User: How can a nanobody grip a largely helical surface where oily side chains lie beside charged ones, as on Protein SCO1/2 from Thiohalomonas denitrificans?

Target: MRTALATFLVLLTGVGMLWTATDGARAFTTEGARRLDIRESPRPVPALILQDHTGSRFGLERFRGSWVVLDFIYTRCADLCITAGNTLSEIRDGLPDKRLGRDVSLLSISFDPTHDQLPQLEYYARRYRAHADHWSIARTSEPDRLPALLDTFGVTVIPDGWGGYEHNAAMYVIDPGGRLVAIFDYDDPSAVLVFLEGRP

Starting nanobody: QVQLAESGGGLVQPGGSLRLSCSASGGIDDSYYMGWYRQAPGKQRELVASISGGSSKYTNYADSVKGRFTISRDNVEKRVYLEMNNLKPEDTAVYYCNARRLALDYWGQGTQVTVSS

This is the structural model for those sequences.
Amino acid sequence: MRTALATFLVLLTGVGMLWTATDGARAFTTEGARRLDIRESPRPVPALILQDHTGSRFGLERFRGSWVVLDFIYTRCADLCITAGNTLSEIRDGLPDKRLGRDVSLLSISFDPTHDQLPQLEYYARRYRAHADHWSIARTSEPDRLPALLDTFGVTVIPDGWGGYEHNAAMYVIDPGGRLVAIFDYDDPSAVLVFLEGRP
Amino acid sequence: QVQLAESGGGLVQPGGSLRLSCSASGGIDDSYYMGWYRQAPGKQRELVASISGGSSKYTNYADSVKGRFTISRDNVEKRVYLEMNNLKPEDTAVYYCNARRLALDYWGQGTQVTVSS
């Protein structure tokens, strides 16, 4: 009787601790915990100077006052980046004209600035019909600052031994105050559109 | 061709509950995001709640209904639901089901919800 009661109390305590630690099991996975943390504690995005596919140079602060939907790319990427590029295209095509290029901008940042120079960015932009008035395909001219940016977004980039990379692809949302506020699956454009709906 | 039909509206007392249902026919799949809008007499149509079609089923609510209303969807049965709790007189409106994908934008005919003593 005492052993059964003690076992039951240990189990109840463990379940209670899991509920508290996982916010009712919504953060059960490591990725779920990361996304919940960002939603509850938005992260300021560090400064970085970019050059987009048109040759235009600007800092990330250019986007203050606008929502930004962001992904990280490299232009030699195959299957995963094709899906991510299609997702951003669907988000672009699903936004009302009054929002796209006005209070919502799209941004793709290369994490491979050595290989992704202006001609590679221009080619990527052509593939997805990315026009710079609403969607910038960019690299940084400050590669020493790129690791801090990737760390803020929780992006891990690992060389694959074949001249490419493995990375955790996602869609990121930056609010008009310049804070990372949400992370979505790289293949779910409707979640991003639902998030933006009703947020001026 | 997507067609939407709402049901579950009616008359309810303040503090009461209703569950709206929207049945979708045609080519609805998980590439559509769906939602509920409402329009009171003399007012513009406003968002109540929306839900994505993907695996996350991400939801968005108007501030006036947060904590009281719950949107959900069943992609197998092609239905979207709005569970409305703690109803108030200001929730009185015609409620419309909506489905969207890219430039496509489909609406139901609406169902009346009246909250009155």
């Amino acid at each position: 009787m005492r052993t059964a009661l003690a076992t039951f109390l240990v189990l109840l305590t463990g379940v209670g601790m899991l509920w508290t630690a996982t916010d009712g099991a919504r953060a059960f996975t490591t990725e779920g915990a990361r996304r919940l943390d960002i939603r509850e504690s938005p992260r300021p995005v560090p400064a970085l100077i970019l050059q987009d596919h048109t040759g235009s140079r600007f800092g990330l602060e250019r986007f203050r006052g606008s929502w930004v939907v962001l992904d990280f790319i490299y232009t030699r990427c195959a299957d995963l980046c094709i899906t991510a590029g299609n997702t951003l295209s669907e988000i672009r095509d699903g936004l009302p004209d009054k929002r796209l290029g006005r209070d919502v901008s799209l941004l793709s940042i290369s994490f491979d600035p050595t290989h992704d120079q202006l001609p590679q960015l221009e080619y990527y932009a052509r593939r997805y019909r990315a026009h710079a008035d609403h969607w910038s395909i960019a690299r940084t001219s400050e590669p020493d600052r790129l690791p801090a940016l990737l760390d803020t977004f929780g992006v891990t980039v690992i060389p694959d031994g074949w001249g490419g990379y493995e990375h955790n692809a996602a869609m990121y949302v930056i609010d008009p105050g310049g804070r990372l506020v949400a992370i979505f699956d790289y293949d779910d454009p409707s979640a991003v559109l639902v998030f933006l709906e009703g947020r001026p | 061709q997507v067609q939407l039909a709402e049901s579950g509206g009616g008359l309810v007392q303040p503090g009461g509950s209703l569950r709206l249902s929207c049945s979708a026919s045609g080519g609805i799949d998980d590439s559509y995001y769906m939602g509920w809008y409402r329009q009171a007499p003399g007012k513009q149509r406003e968002l109540v709640a929306s839900i994505s079609g993907g695996s996350s089923k991400y939801t968005n609510y108007a501030d006036s209904v947060k904590g009281r209303f719950t949107i959900s969807r069943d992609n197998v049965e092609k239905r979207v639901y709005l569970e409305m709790n703690n109803l108030k007189p200001e929730d009185t409106a015609v409620y419309y089901c909506n489905a969207r994908r890219l430039a496509l934008d489909y609406w139901g005919q609406g169902t009346q919800v009246t909250v009155s003593s």

Advisor: It has to cover nonpolar surface without stranding charged groups away from water. All structures and binding outcomes here are computed predictions, not measurements. Numbering runs sequentially along each chain, without an antibody scheme.

User: What does R101→W do in the binder's CDR3?

Advisor: Predicted affinity is lower, so the start remains the incumbent, the best design so far. A large aromatic replaces a positive charge, but neither design is placed reliably on the target, so contacts offer no explanation.

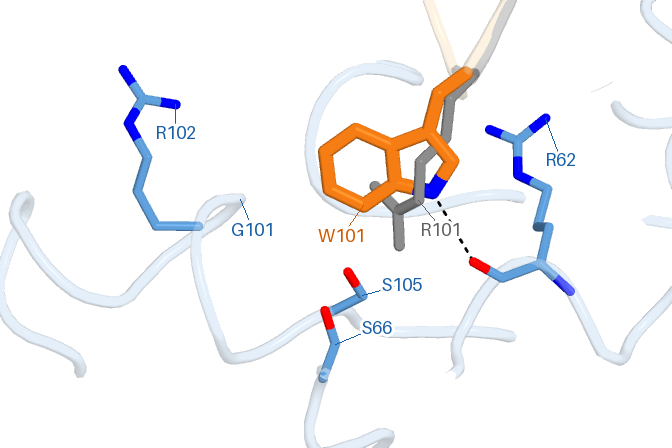
R101→W near target R62, S66 and R102, with the old binder laid onto the new pose; the old side chain is gray, the new orange and the target blue. These views use one predicted model apiece and draw its polar contacts as dashes; the text goes by what most predictions agree on, which may be fewer bonds.

User: And R100→A next door?

Advisor: This design is set aside with lower predicted affinity. Alanine removes a long, charged side chain, and the binding position stays uncertain.

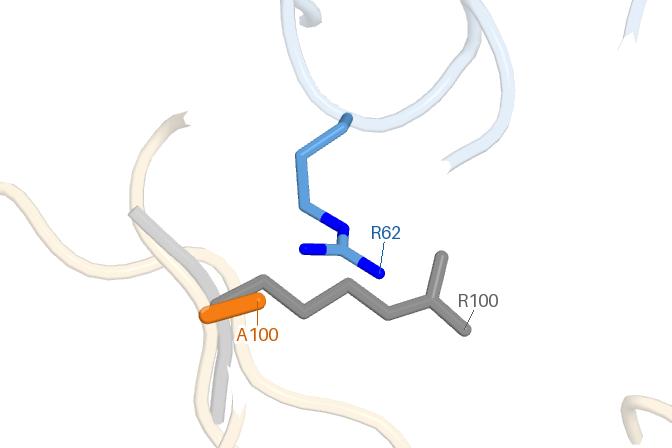
R100→A near target R62, with the old binder laid onto the new pose.

User: What about Y33→L in CDR1 with R101→K?

Advisor: Predicted affinity is much higher, making this the incumbent. A defined pose emerges, with binder L33 against target L193 and V194, a natural match of aliphatic side chains. Binder K101 keeps the positive charge but finds no consistent partner. This comparison alone cannot divide the credit.

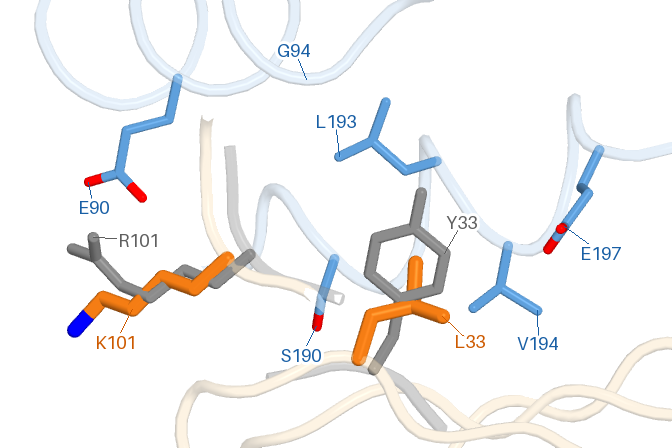
Y33→L and R101→K with target E90, L193, V194 and E197.

User: Suppose CDR3 takes L102→G.

Advisor: Predicted affinity is higher, and the glycine is kept. Leucine lay against target E90, whereas glycine only grazes E90, D93 and G94. Binder L33 now reaches target S190, and binder K101 meets E90. Binder Y37 and S56 lose hydrogen bonds to target E197 and D188, and binder Y58 leaves target F195. An oily side chain may be a poor neighbour for this acidic patch.

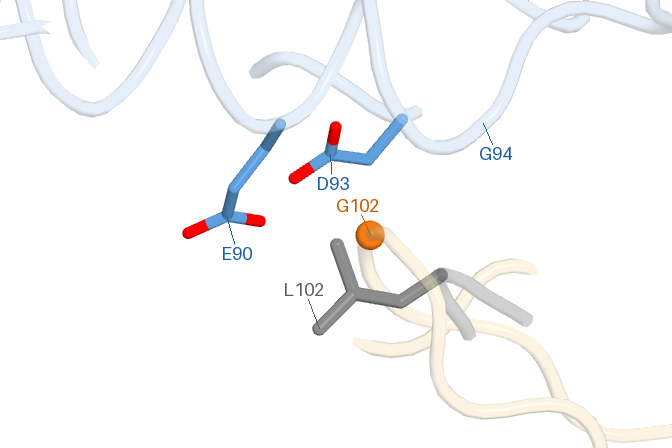
L102→G with target E90, D93 and G94.

User: How does L33→Y fare?

Advisor: It gives lower predicted affinity, so leucine stays. Both side chains touch target S190, L193 and V194. The tyrosine design even regains the hydrogen bonds from binder Y37 and S56, and brings binder S50 against V194. The contacts do not explain the decline, though a broad ring may fit less comfortably.

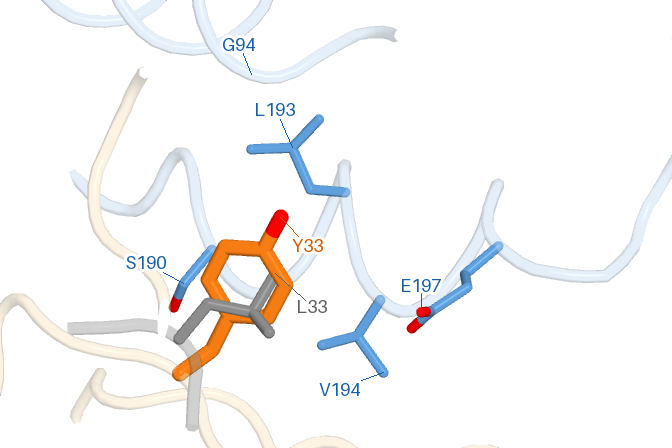
L33→Y with target S190, L193 and V194.

User: What happens with S52→R in CDR2 plus G102→E?

Advisor: Predicted affinity is far lower, and both are dropped. Binder S52 sat against target S190 and A191, but no reliable pose survives. Arginine might crowd that spot, or glutamate might be repelled by target E90 and D93.

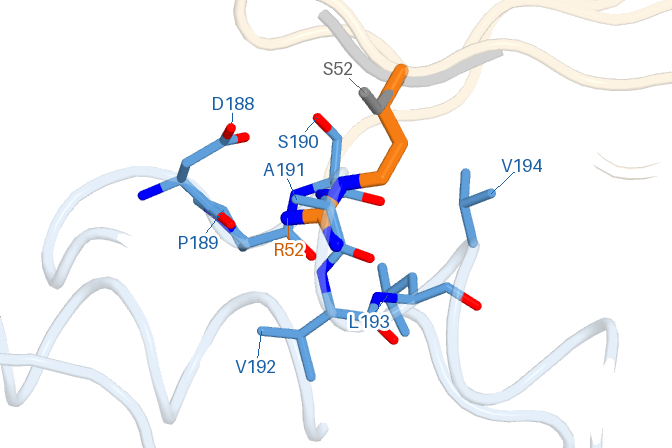
S52→R near target S190 and A191, with the variant laid onto the earlier pose.

User: And L33→I?

Advisor: Predicted affinity is about the same, and the incumbent keeps leucine. Isoleucine covers the same target S190, L193 and V194, while binder S56 gains a hydrogen bond to target D188. Either aliphatic shape seems to serve.

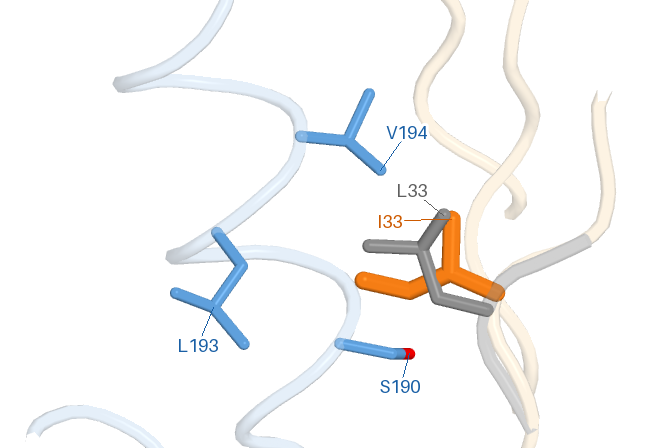
L33→I with target S190, L193 and V194.

User: What of K101→R together with G102→L?

Advisor: The pair is rejected with much lower predicted affinity. The lysine's contact with target E90 gives way to an uncertain pose. An earlier incumbent had a defined pose with L102 and differed only in carrying K101, so lysine appears to matter beyond its charge.

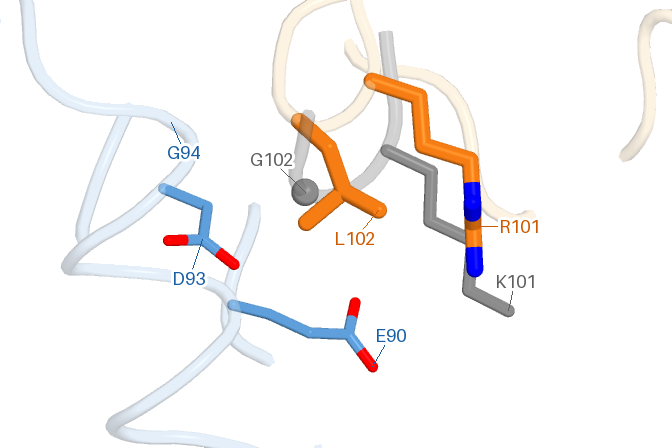
K101→R and G102→L with target E90, D93 and G94.

User: How about L33→Y paired with S55→A in CDR2?

Advisor: Predicted affinity comes out lower, leaving the incumbent in place. Tyrosine again meets target S190, L193 and V194, while neither residue at binder position 55 holds a contact. Gains at binder Y37, S50 and Y58 do not compensate. Since L33→Y alone was unfavorable, it is the likelier cause.

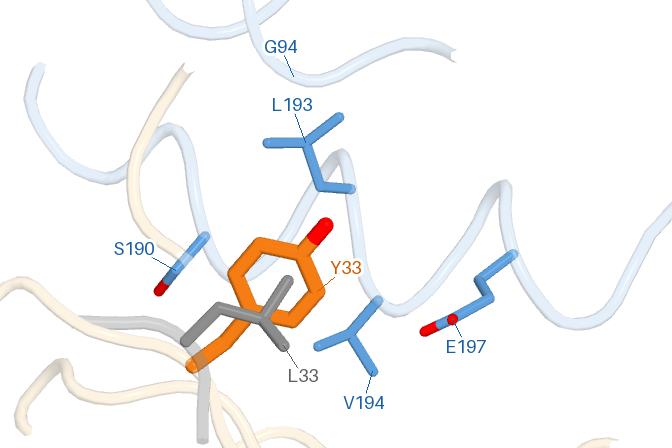
L33→Y with target G94, S190, L193, V194 and E197.

User: What does R100→D do?

Advisor: Predicted affinity is far lower, so arginine stays. Binder R100 formed a salt bridge with target E197, and with aspartate the pose becomes unreliable. Turning attraction into repulsion is the probable reason.

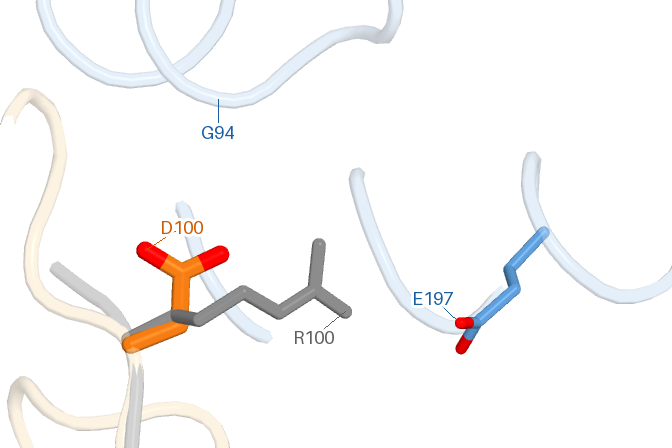
R100→D near target G94 and E197, with the variant laid onto the earlier pose.

User: And S50→L in CDR2?

Advisor: With higher predicted affinity, this design becomes the incumbent. Serine hydrogen-bonded to target E197, whereas leucine rests against both V194 and E197. Binder S56 also bonds to target D188, binder Y58 reaches target F195, and framework N60 bonds to the backbone of V194. Covering more nonpolar surface apparently outweighs the lost hydrogen bond.

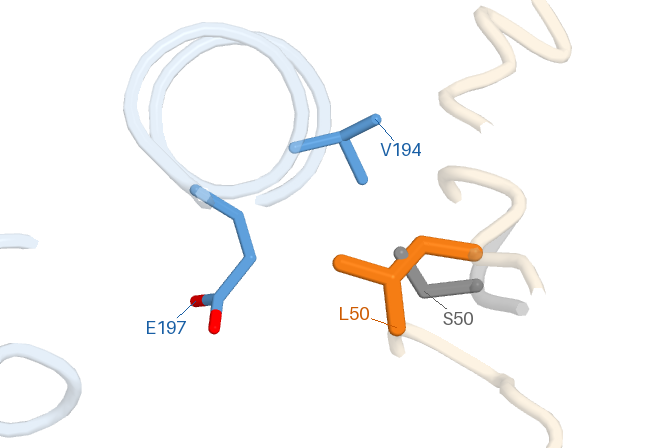
S50→L with target V194 and E197.

User: What about S31→I in CDR1 with S52→Y?

Advisor: Predicted affinity is much lower, and neither is adopted. Binder S31 brushed target S190, and S52 lay against S190 and A191; with the larger residues, the pose is unresolved. Both designs that enlarge position 52 fare badly, suggesting limited room, but each carries another substitution.

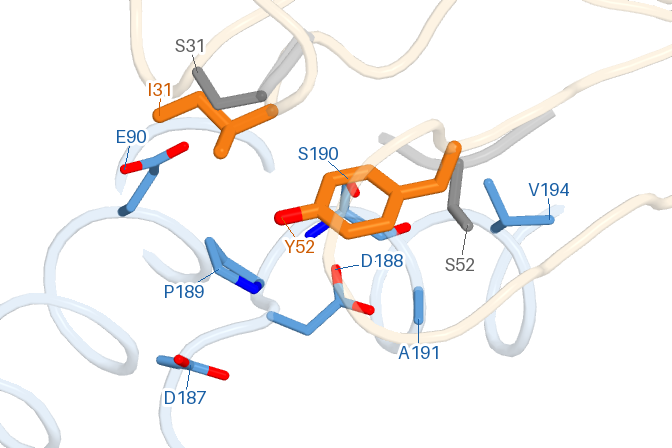
S31→I and S52→Y near target D188, S190 and A191, with the variant laid onto the earlier pose.

User: How do T59→V in CDR2 and G102→R fare?

Advisor: They leave predicted affinity essentially unchanged, so the incumbent stands. Valine, like threonine, only skims target V194. Arginine reaches much further than glycine, lying against target E90 and D93, forming a salt bridge with D93 and hydrogen-bonding to S89. However, it approaches the positive target R92, and binder L33 loses S190. These effects may cancel.

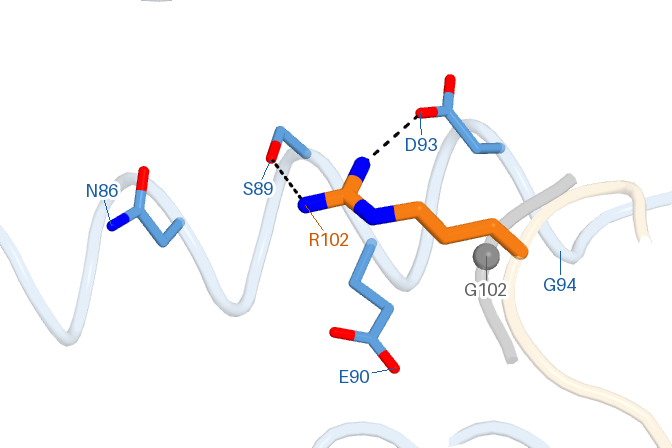
G102→R with target S89, E90, D93 and G94.

User: What happens with Y58→S in CDR2?

Advisor: Lower predicted affinity means tyrosine is retained. Its ring spans target F184, A191, V194 and F195, while serine makes only glancing contact with A191 and V194. Binder L33 also loses V194, though binder L47 gains target E197. Uncovering the hydrophobic patch probably accounts for the decline.

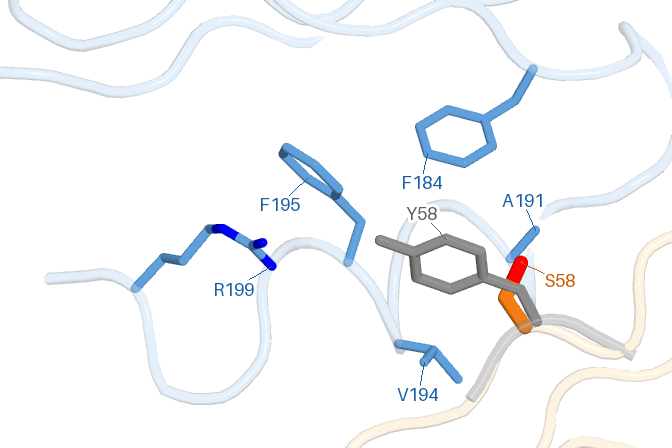
Y58→S with target F184, A191, V194 and F195.

User: And G102→E with A103→P in CDR3?

Advisor: Predicted affinity is far lower, and the incumbent holds. Both original residues lightly touched target D93, and the new design has no dependable pose. Glutamate may again be repelled by the acidic patch, or proline may distort the loop; neither is tested alone.

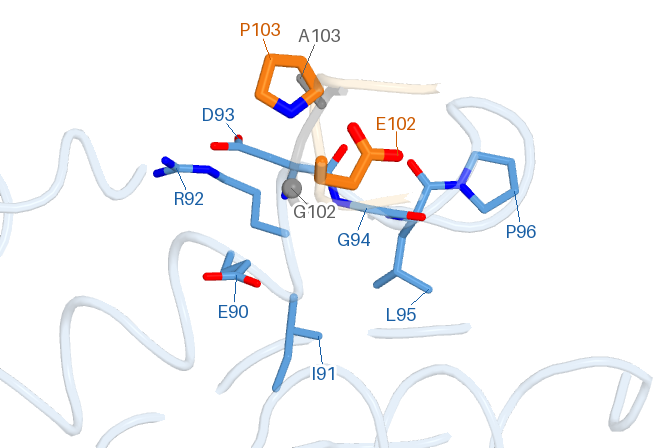
G102→E and A103→P near target E90, D93 and G94, with the variant laid onto the earlier pose.

User: Which design is best overall?

Advisor: The one carrying Y33→L, S50→L, R101→K and L102→G, with a confidently modelled interface and much higher predicted affinity than the start.

Final nanobody: QVQLAESGGGLVQPGGSLRLSCSASGGIDDSYLMGWYRQAPGKQRELVALISGGSSKYTNYADSVKGRFTISRDNVEKRVYLEMNNLKPEDTAVYYCNARKGALDYWGQGTQVTVSS

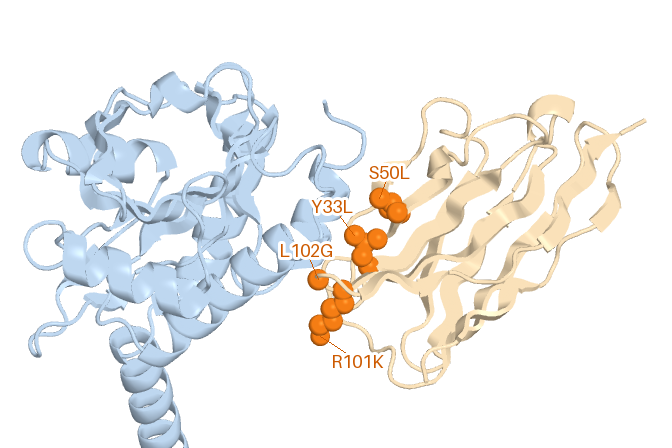
The final complex, with the target pale blue, the binder pale orange and side chains that differ from the start as orange spheres.

User: So what does this target want from a binder?

Advisor: The predictions favor nonpolar cover around target V194: leucine or isoleucine at binder position 33, leucine at 50, and tyrosine at 58, reaching target F184 and F195. At the acidic edges, they favor binder R100 paired with target E197 and binder K101 beside target E90. Glycine suits binder position 102, where arginine also appears tolerated.

Binder S52 fits against target S190 and A191. Hydrogen bonds complete the modelled interface, from the binder's G53 backbone to target S190, S56 to target D188, and N60 to the backbone of target V194 and E197.

On the binder, the predictions disfavor tyrosine at 33, serine at 58, aspartate at 100 and leucine at 102. Less certainly, because the evidence comes from paired substitutions, they argue against bulk at 52, arginine at 101 and glutamate at 102.